Interviewer: The target is a diguanylate cyclase domain-containing protein from Rhodococcus.

Target sequence: MSSRPGVGDALVFLIVCPDTASVEEAITLATRITELQIGADSAGHELRFTASVGVAVAGPEETRETLIRRADAAMYHAKATGRGYAVAP

Starting minibinder: EAVLRPSPRYRNPDPAAFPLTAEEYLRRAREERGGRFTLESLRRFFEAGYREPREGGRIVIAVSAPDSEEARLLLAALLAAARRRGFAILLYR

A model of the two together, with the target as the first chain:
């Protein structure tokens, strides 16, 4: 059970955009995710929602696996630098 | 070169996409479901398992967020709107 890193710390998931989605639409969704605020509970404490988001756009003939890894790396970069989201180069 | 943090906070590149806050999407989801968007709905949403869509997937978004009931509820409401626009939401292994 000690091999479950981040289970209590983070919810990690992937969003696969449809072919009809533009990069701008994907970035808008990323922005909305980073802007989520966990509101004050009944005790009046605010807990900031600190999502980190990475966005990647496939190059020619890029595999799904490589694309996911680039998005994951961008997500980690956003987390490490304190930014909300990052787009993979 | 990507913008790492938007400034101002409300500017986005496609304001017609996802025009509402997650809280507003949650309110709408509760109205649609007869008043409550429950934890069971969240569980089904994220327990769909990884599916590889045969088409699409040229743009992928990876998310790491705090894992709390409140965060899951707000995210699920926003992501339900995304799914209606054709976005597939998959648990990350």
């Amino acid at each position: 059970m000690s091999s479950r890193p981040g289970v209590g710390d983070a919810l990690v998931f992937l969003i696969v955009c449809p072919d009809t989605a533009s990069v701008e639409e994907a970035i808008t969704l990323a922005t909305r995710i980073t802007e989520l605020q966990i509101g004050a509970d009944s005790a009046g404490h605010e807990l900031r929602f600190t999502a980190s988001v990475g966005v990647a756009v496939a190059g020619p003939e890029e595999t799904r696996e490589t694309l996911i890894r680039r998005a994951d790396a961008a997500m980690y970069h956003a987390k490490a630098t304190g930014r909300g989201y990052a787009v993979a180069p | 070169e990507a913008v790492l943090r938007p400034s101002p906070r409300y500017r986005n590149p496609d304001p017609a996409a996802f025009p509402l806050t997650a809280e507003e999407y949650l309110r709408r989801a509760r109205e649609e479901r007869g008043g409550r968007f429950t934890l069971e709905s969240l569980r089904r949403f994220f327990e769909a398992g990884y599916r590889e869509p045969r088409e699409g997937g040229r743009i992928v978004i990876a998310v790491s967020a705090p894992d709390s009931e409140e965060a899951r509820l707000l995210l699920a409401a926003l992501l339900a709107a995304a799914r209606r626009r054709g976005f597939a939401i998959l648990l990350y292994r």

Designer: Every structure and binding outcome here is a prediction from a modelled complex, not a measurement.

Interviewer: What does Glu70→Phe/Arg72→Phe do in the binder's third helix?

Designer: The pair is expected to hurt, so the starting design remains the reference. Phe70 reaches target Ile38 and Ala51, where the glutamate had no lasting contact. But Phe72 loses the arginine's contact with target Leu11, and the binder settles differently. Neither substitution can be blamed alone.

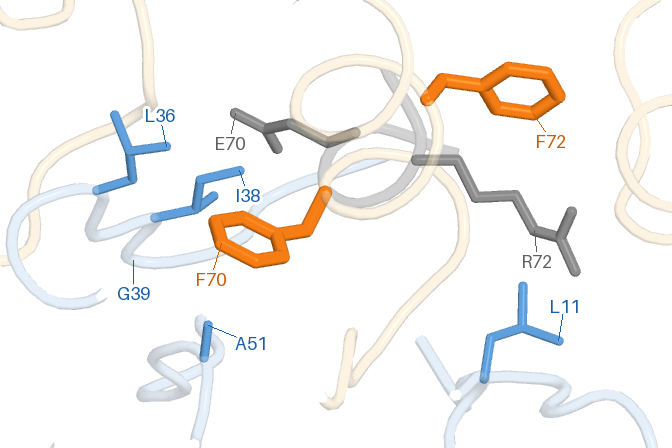
Glu70→Phe/Arg72→Phe near target Leu11, Ile38 and Ala51, with old side chains gray, new ones orange and target residues blue. Throughout, dashed lines are the polar contacts of just the one model drawn; the discussion ignores those that don't recur across predictions.

Interviewer: And Ala82→Thr, in the same helix?

Designer: That is expected to hurt. Alanine sits against target Leu29, while threonine only grazes it. A branched, polar side chain probably suits this hydrophobic spot less well.

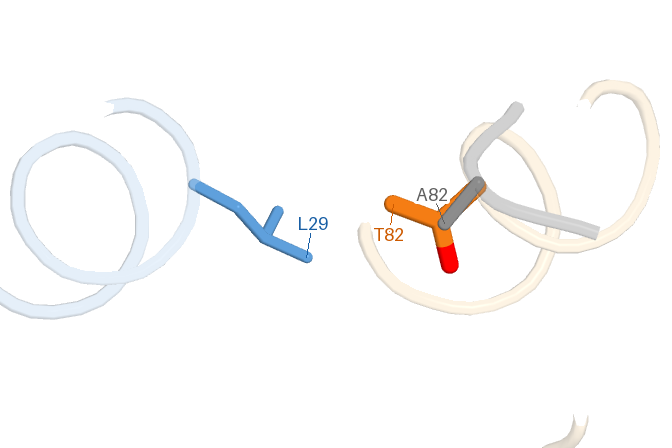
Ala82→Thr beside target Leu29.

Interviewer: What about Arg85→Tyr, at that helix's end?

Designer: It is expected to hurt binding. Arginine forms a salt bridge with target Glu25, whereas tyrosine merely brushes target Pro18. The ring seems to offer little in exchange for the charge pair.

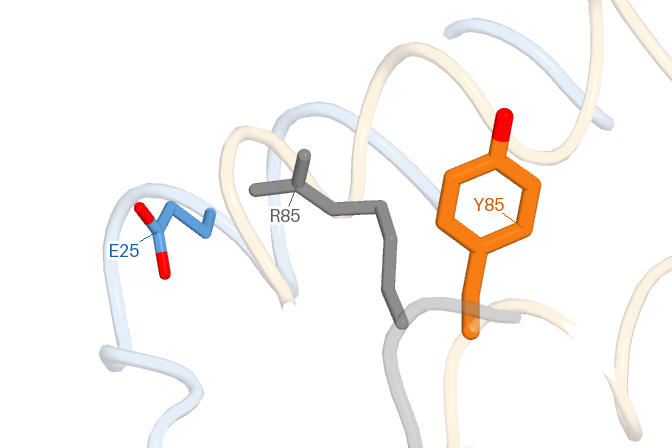
Arg85→Tyr beside target Glu25.

Interviewer: How does Ala62→Leu/Phe87→Tyr fare?

Designer: This pair is expected to help, and it becomes the reference. In the binder's first strand, Leu62 keeps the backbone hydrogen bond to target Gly54 and the contact with Ala71, trading target Met75 for Leu14 and Asp72. In the loop, Tyr87 still covers target Ile15, Cys17, Pro18 and Leu29, though no longer Ala21 or Glu25. Leucine may fill space that alanine left empty, but the credit cannot be divided.

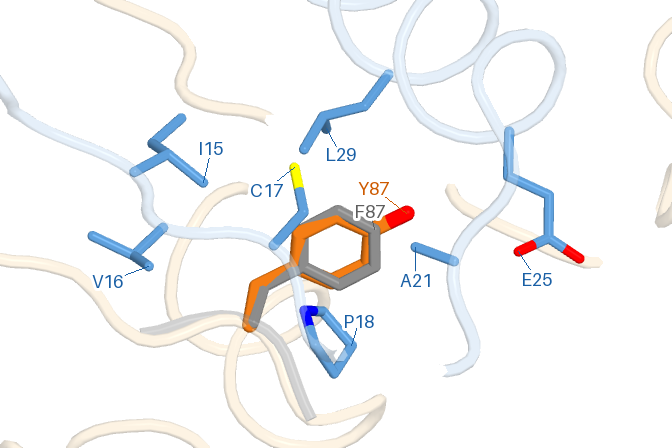
Phe87→Tyr among target Ile15, Cys17, Pro18 and Leu29.

Interviewer: What happens with Arg85→Ile/Tyr87→Ile?

Designer: Together they are expected to hurt badly. Arg85 only skims target Pro18 in this reference, and Ile85 makes no lasting contact. Ile87 keeps target Ile15 and Pro18 but lets go of Cys17 and Leu29, and the binder repositions. Losing the broad ring is a plausible cause.

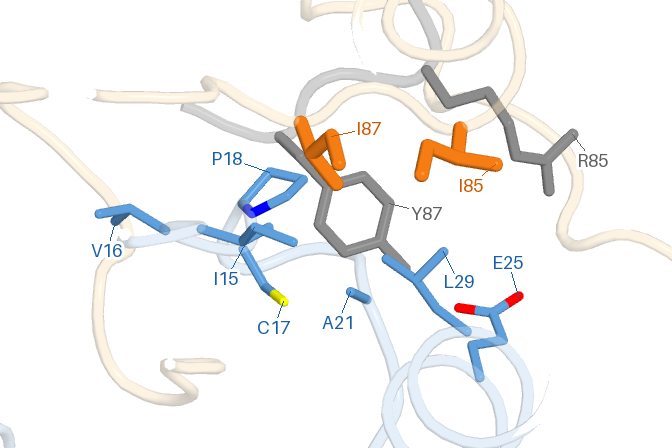
Arg85→Ile/Tyr87→Ile near target Ile15, Cys17, Pro18, Glu25 and Leu29.

Interviewer: And Glu23→Arg/Gly86→Ala?

Designer: They are expected to hurt a great deal. Position 23, in the first helix, has no stable target contact either way, while Ala86 meets target Pro18 more fully than glycine did. Those contacts do not explain the result. The loop may need glycine's flexibility, or the charge reversal may disturb the binder itself.

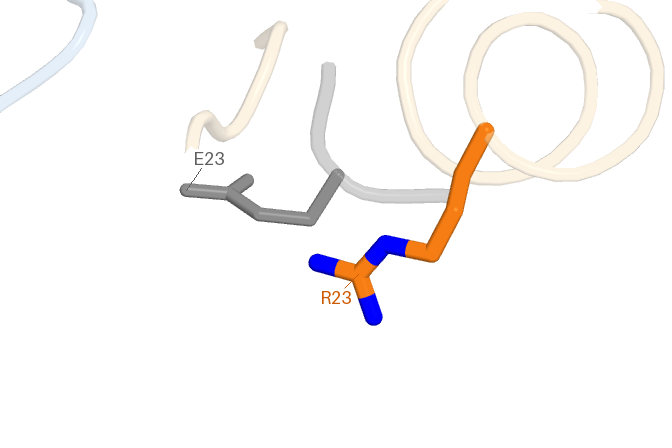
Glu23→Arg, with the old binder laid onto the new pose and no target residue close enough to draw.

Interviewer: What does Ile61→Thr do in the first strand?

Designer: It is expected to make little difference, and the reference keeps isoleucine. Threonine gives up target Cys17 and Ala26 but retains Val55 and Ile15, including the backbone hydrogen bond to Ile15. Both side chains are beta-branched and suit strands, which may explain the tolerance.

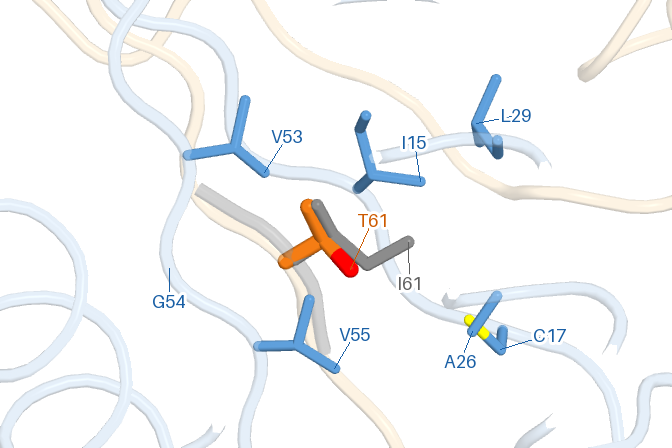
Ile61→Thr among target Ile15, Cys17, Ala26 and Val55.

Interviewer: How about Gly56→Tyr/Tyr87→Lys, both in loops?

Designer: This round is expected to hurt severely. Tyr56, like the glycine, only brushes target Asp19. Lys87 loses target Ile15 and Leu29 and scarcely reaches Cys17 and Pro18, and the binder sits differently. A charged chain is probably poor cover for that hydrophobic patch, though Tyr56 may contribute.

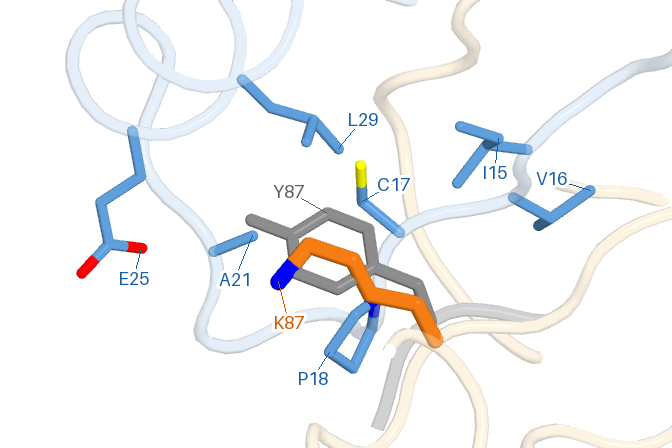
Tyr87→Lys near target Ile15, Cys17, Pro18 and Leu29.

Interviewer: And Tyr87→Val by itself?

Designer: Valine is expected to hurt greatly. It keeps target Ile15 and Cys17 but loses Pro18 and Leu29. This isolates position 87, and together with isoleucine and lysine it suggests that an aromatic ring is needed to span the patch. Being hydrophobic seems insufficient.

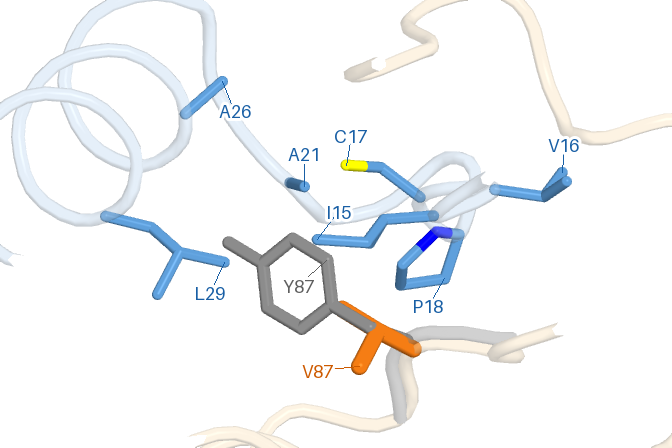
Tyr87→Val near target Ile15, Cys17, Pro18 and Leu29.

Interviewer: What of Leu90→Ile, in the second strand?

Designer: The swap is expected to hurt. Isoleucine keeps the backbone hydrogen bond to target Leu14 and even adds side-chain contact there. Elsewhere, binder Leu42 and Phe46 lose target Phe13, and binder Gly57 loses its backbone bond to target Cys17. The different branching may unsettle the wider fit.

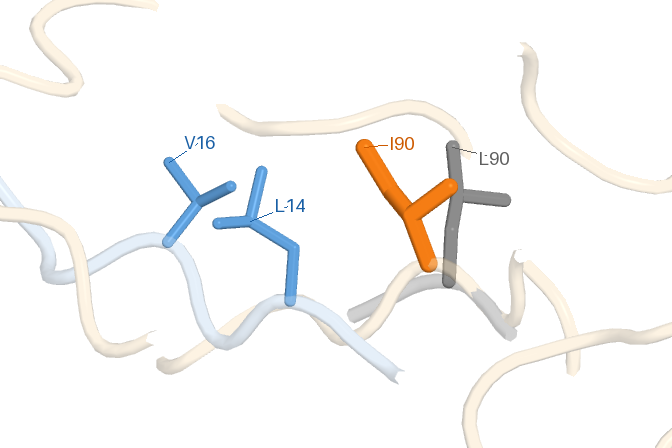
Leu90→Ile beside target Leu14 and Val16.

Interviewer: What comes of Gly56→Arg/Leu62→Phe?

Designer: Binding is expected to stay about level, so the reference stands. Arg56 gains a hydrogen bond, involving backbone, with target Arg64. Phe62 adds target Val12, Ile68 and Met75 but loses Leu14, while binder Gly57 loses its bond to target Cys17. There appears to be room for a ring at 62, with no net gain in this pairing.

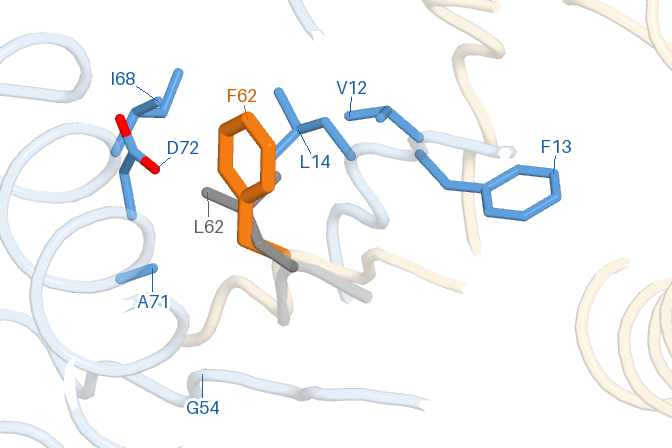
Leu62→Phe among target Val12, Leu14, Ile68, Ala71 and Asp72.

Interviewer: And Val60→Asp/Glu70→Tyr?

Designer: That combination is expected to hurt. In the first strand, Asp60 keeps valine's contacts with target Ala56 and Leu67, and adds Leu14 and a salt bridge to Arg64. Tyr70 only skims target Ile38, which Glu70 rests against in this reference. Placing a charge between leucines may cost more than the bridge repays, but tyrosine could also be responsible.

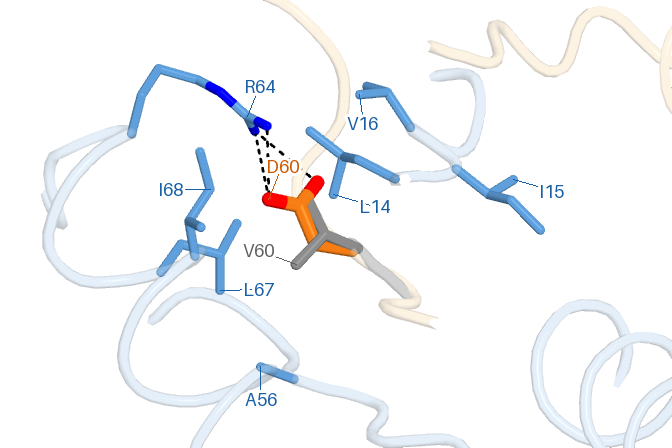
Val60→Asp near target Leu14, Arg64 and Leu67.

Interviewer: What about Glu52→Gln/Gly86→Gln?

Designer: These are expected to hurt. In the second helix, neutral Gln52 loses the glutamate's salt bridge to target Arg64. Gln86 leans on target Pro18, as Ala86 did. Either the lost charge pair or the lost glycine could account for it.

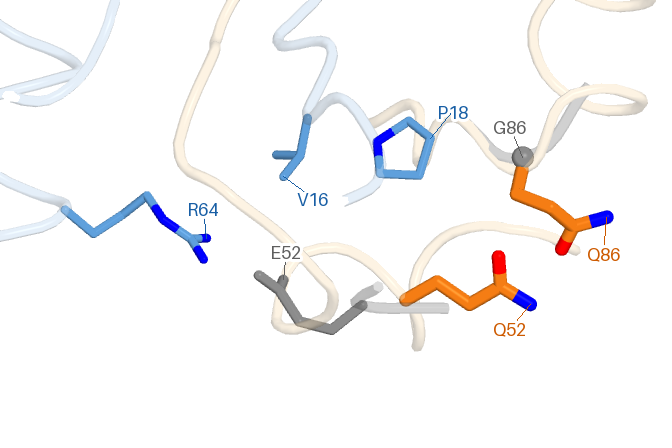
Glu52→Gln/Gly86→Gln with target Val16, Pro18 and Arg64.

Interviewer: How does Pro53→Trp fare, in the loop after that helix?

Designer: Tryptophan is expected to help, and this design becomes the reference. Proline touches only target Val16, whereas the indole also reaches Leu14, Arg64 and Ile68. The large ring probably covers hydrophobic surface that proline left exposed. As a lone substitution, it can take the credit.

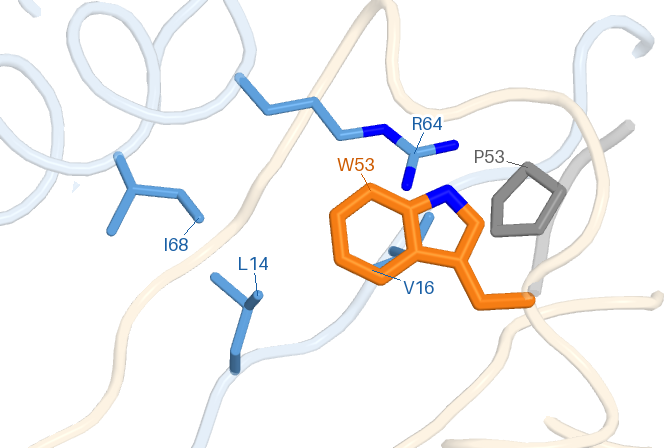
Pro53→Trp near target Leu14, Val16, Arg64 and Ile68, with the old binder laid onto the new pose.

Interviewer: And Glu52→Ala/Ala65→Thr?

Designer: They are expected to hurt heavily. Glu52 no longer has a lasting target contact in this reference, and alanine has none either. In the first strand, Thr65 keeps the backbone bond to target Leu11 but exchanges Phe49 for Ala51, while neighbouring binder Asp67 loses target Ala10. Threonine may crowd this spot, though the contacts leave the size of the loss unexplained.

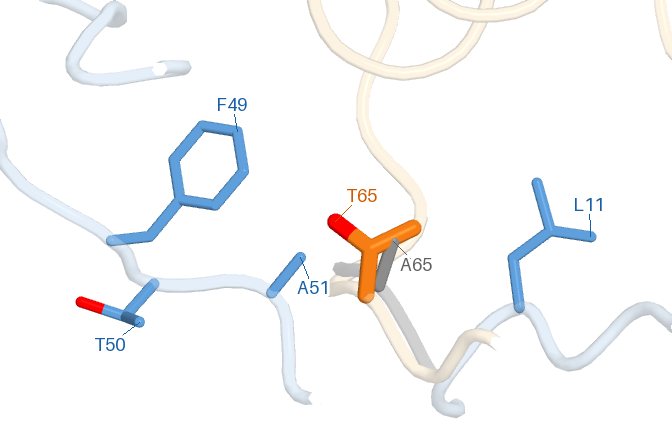
Ala65→Thr among target Leu11, Phe49, Thr50 and Ala51.

Interviewer: What if the pair is Ala65→Thr/Pro66→Glu?

Designer: This is also expected to hurt, though less sharply. Thr65 again trades target Phe49 for Ala51. Glu66 gains a backbone hydrogen bond to target Thr50, something proline's nitrogen cannot donate, but gives up proline's close fit against target Phe49 and Thr50. Threonine is the common suspect, although it never appears alone.

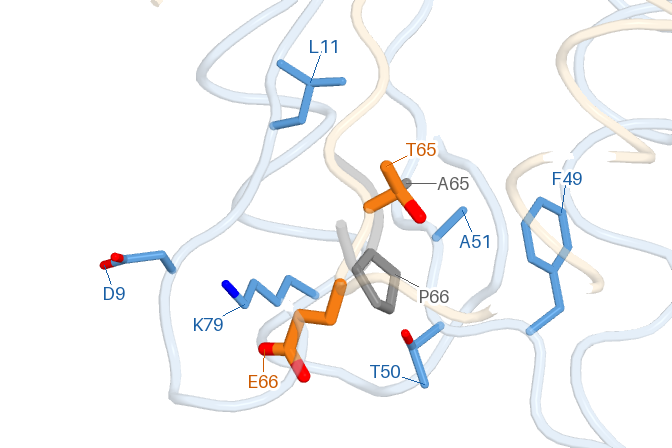
Ala65→Thr/Pro66→Glu near target Leu11, Phe49, Thr50 and Ala51.

Interviewer: And Gly57→Ala/Ser64→Asp?

Designer: The pair is expected to hurt badly. In the loop, Ala57 loses glycine's backbone hydrogen bond to target Cys17. In the strand, Asp64 keeps serine's contacts with target Ser52 and Met75, adding Val12 and a salt bridge to Lys79. The loop may need a shape that glycine adopts more easily, or aspartate may suit the strand poorly.

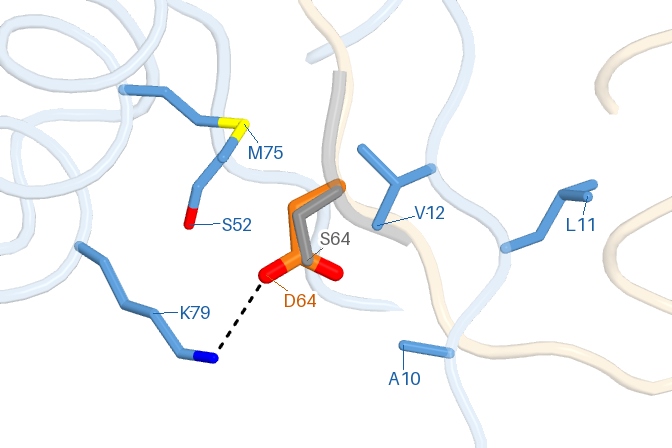
Ser64→Asp near target Val12, Ser52, Met75 and Lys79.

Interviewer: Which design comes out best overall?

Designer: The one carrying Pro53→Trp/Ala62→Leu/Phe87→Tyr. It is predicted to bind far better than the start, with a confidently modelled interface.

Final sequence: EAVLRPSPRYRNPDPAAFPLTAEEYLRRAREERGGRFTLESLRRFFEAGYREWREGGRIVILVSAPDSEEARLLLAALLAAARRRGYAILLYR

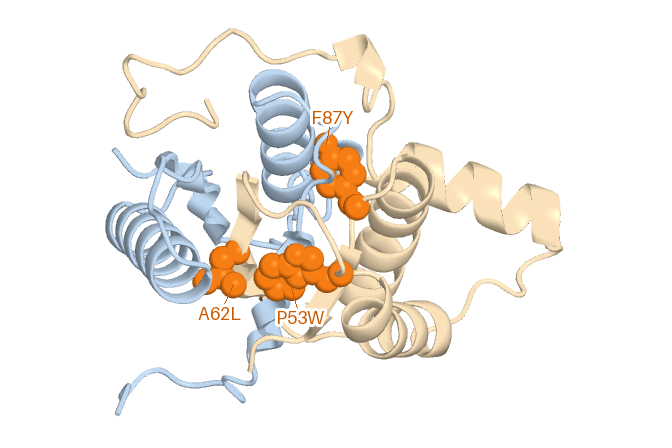
The final complex, with the target pale blue, the binder pale orange and side chains that differ from the start as orange spheres.

Interviewer: What does this target want from a binder?

Designer: The predictions favor backbone pairing with the target's strands. Binder residues 57 to 65 run between target Leu11 to Cys17 and Ser52 to Ala58, while binder residues 88 to 93 also pair with target Val12 to Val16. In the third helix, leucines 74, 75, 78 and 79 cover a hydrophobic face that includes target Phe13, Leu29, Ile33 and Leu36.

Around that framework, they favor tryptophan at binder position 53, over target Leu14, Val16 and Ile68, and an aromatic ring at 87, spanning target Ile15, Cys17, Pro18 and Leu29. Position 62 accommodates leucine or phenylalanine, and 61 tolerates threonine. Ala82, Leu90 and Arg85, facing target Glu25, are best kept.

They disfavor small aliphatic or charged side chains at 87. Paired substitutions give weaker grounds for keeping Gly57, Gly86 and Ala65, and for avoiding aspartate at 60 and 64, where even a new salt bridge comes with poorer predicted binding.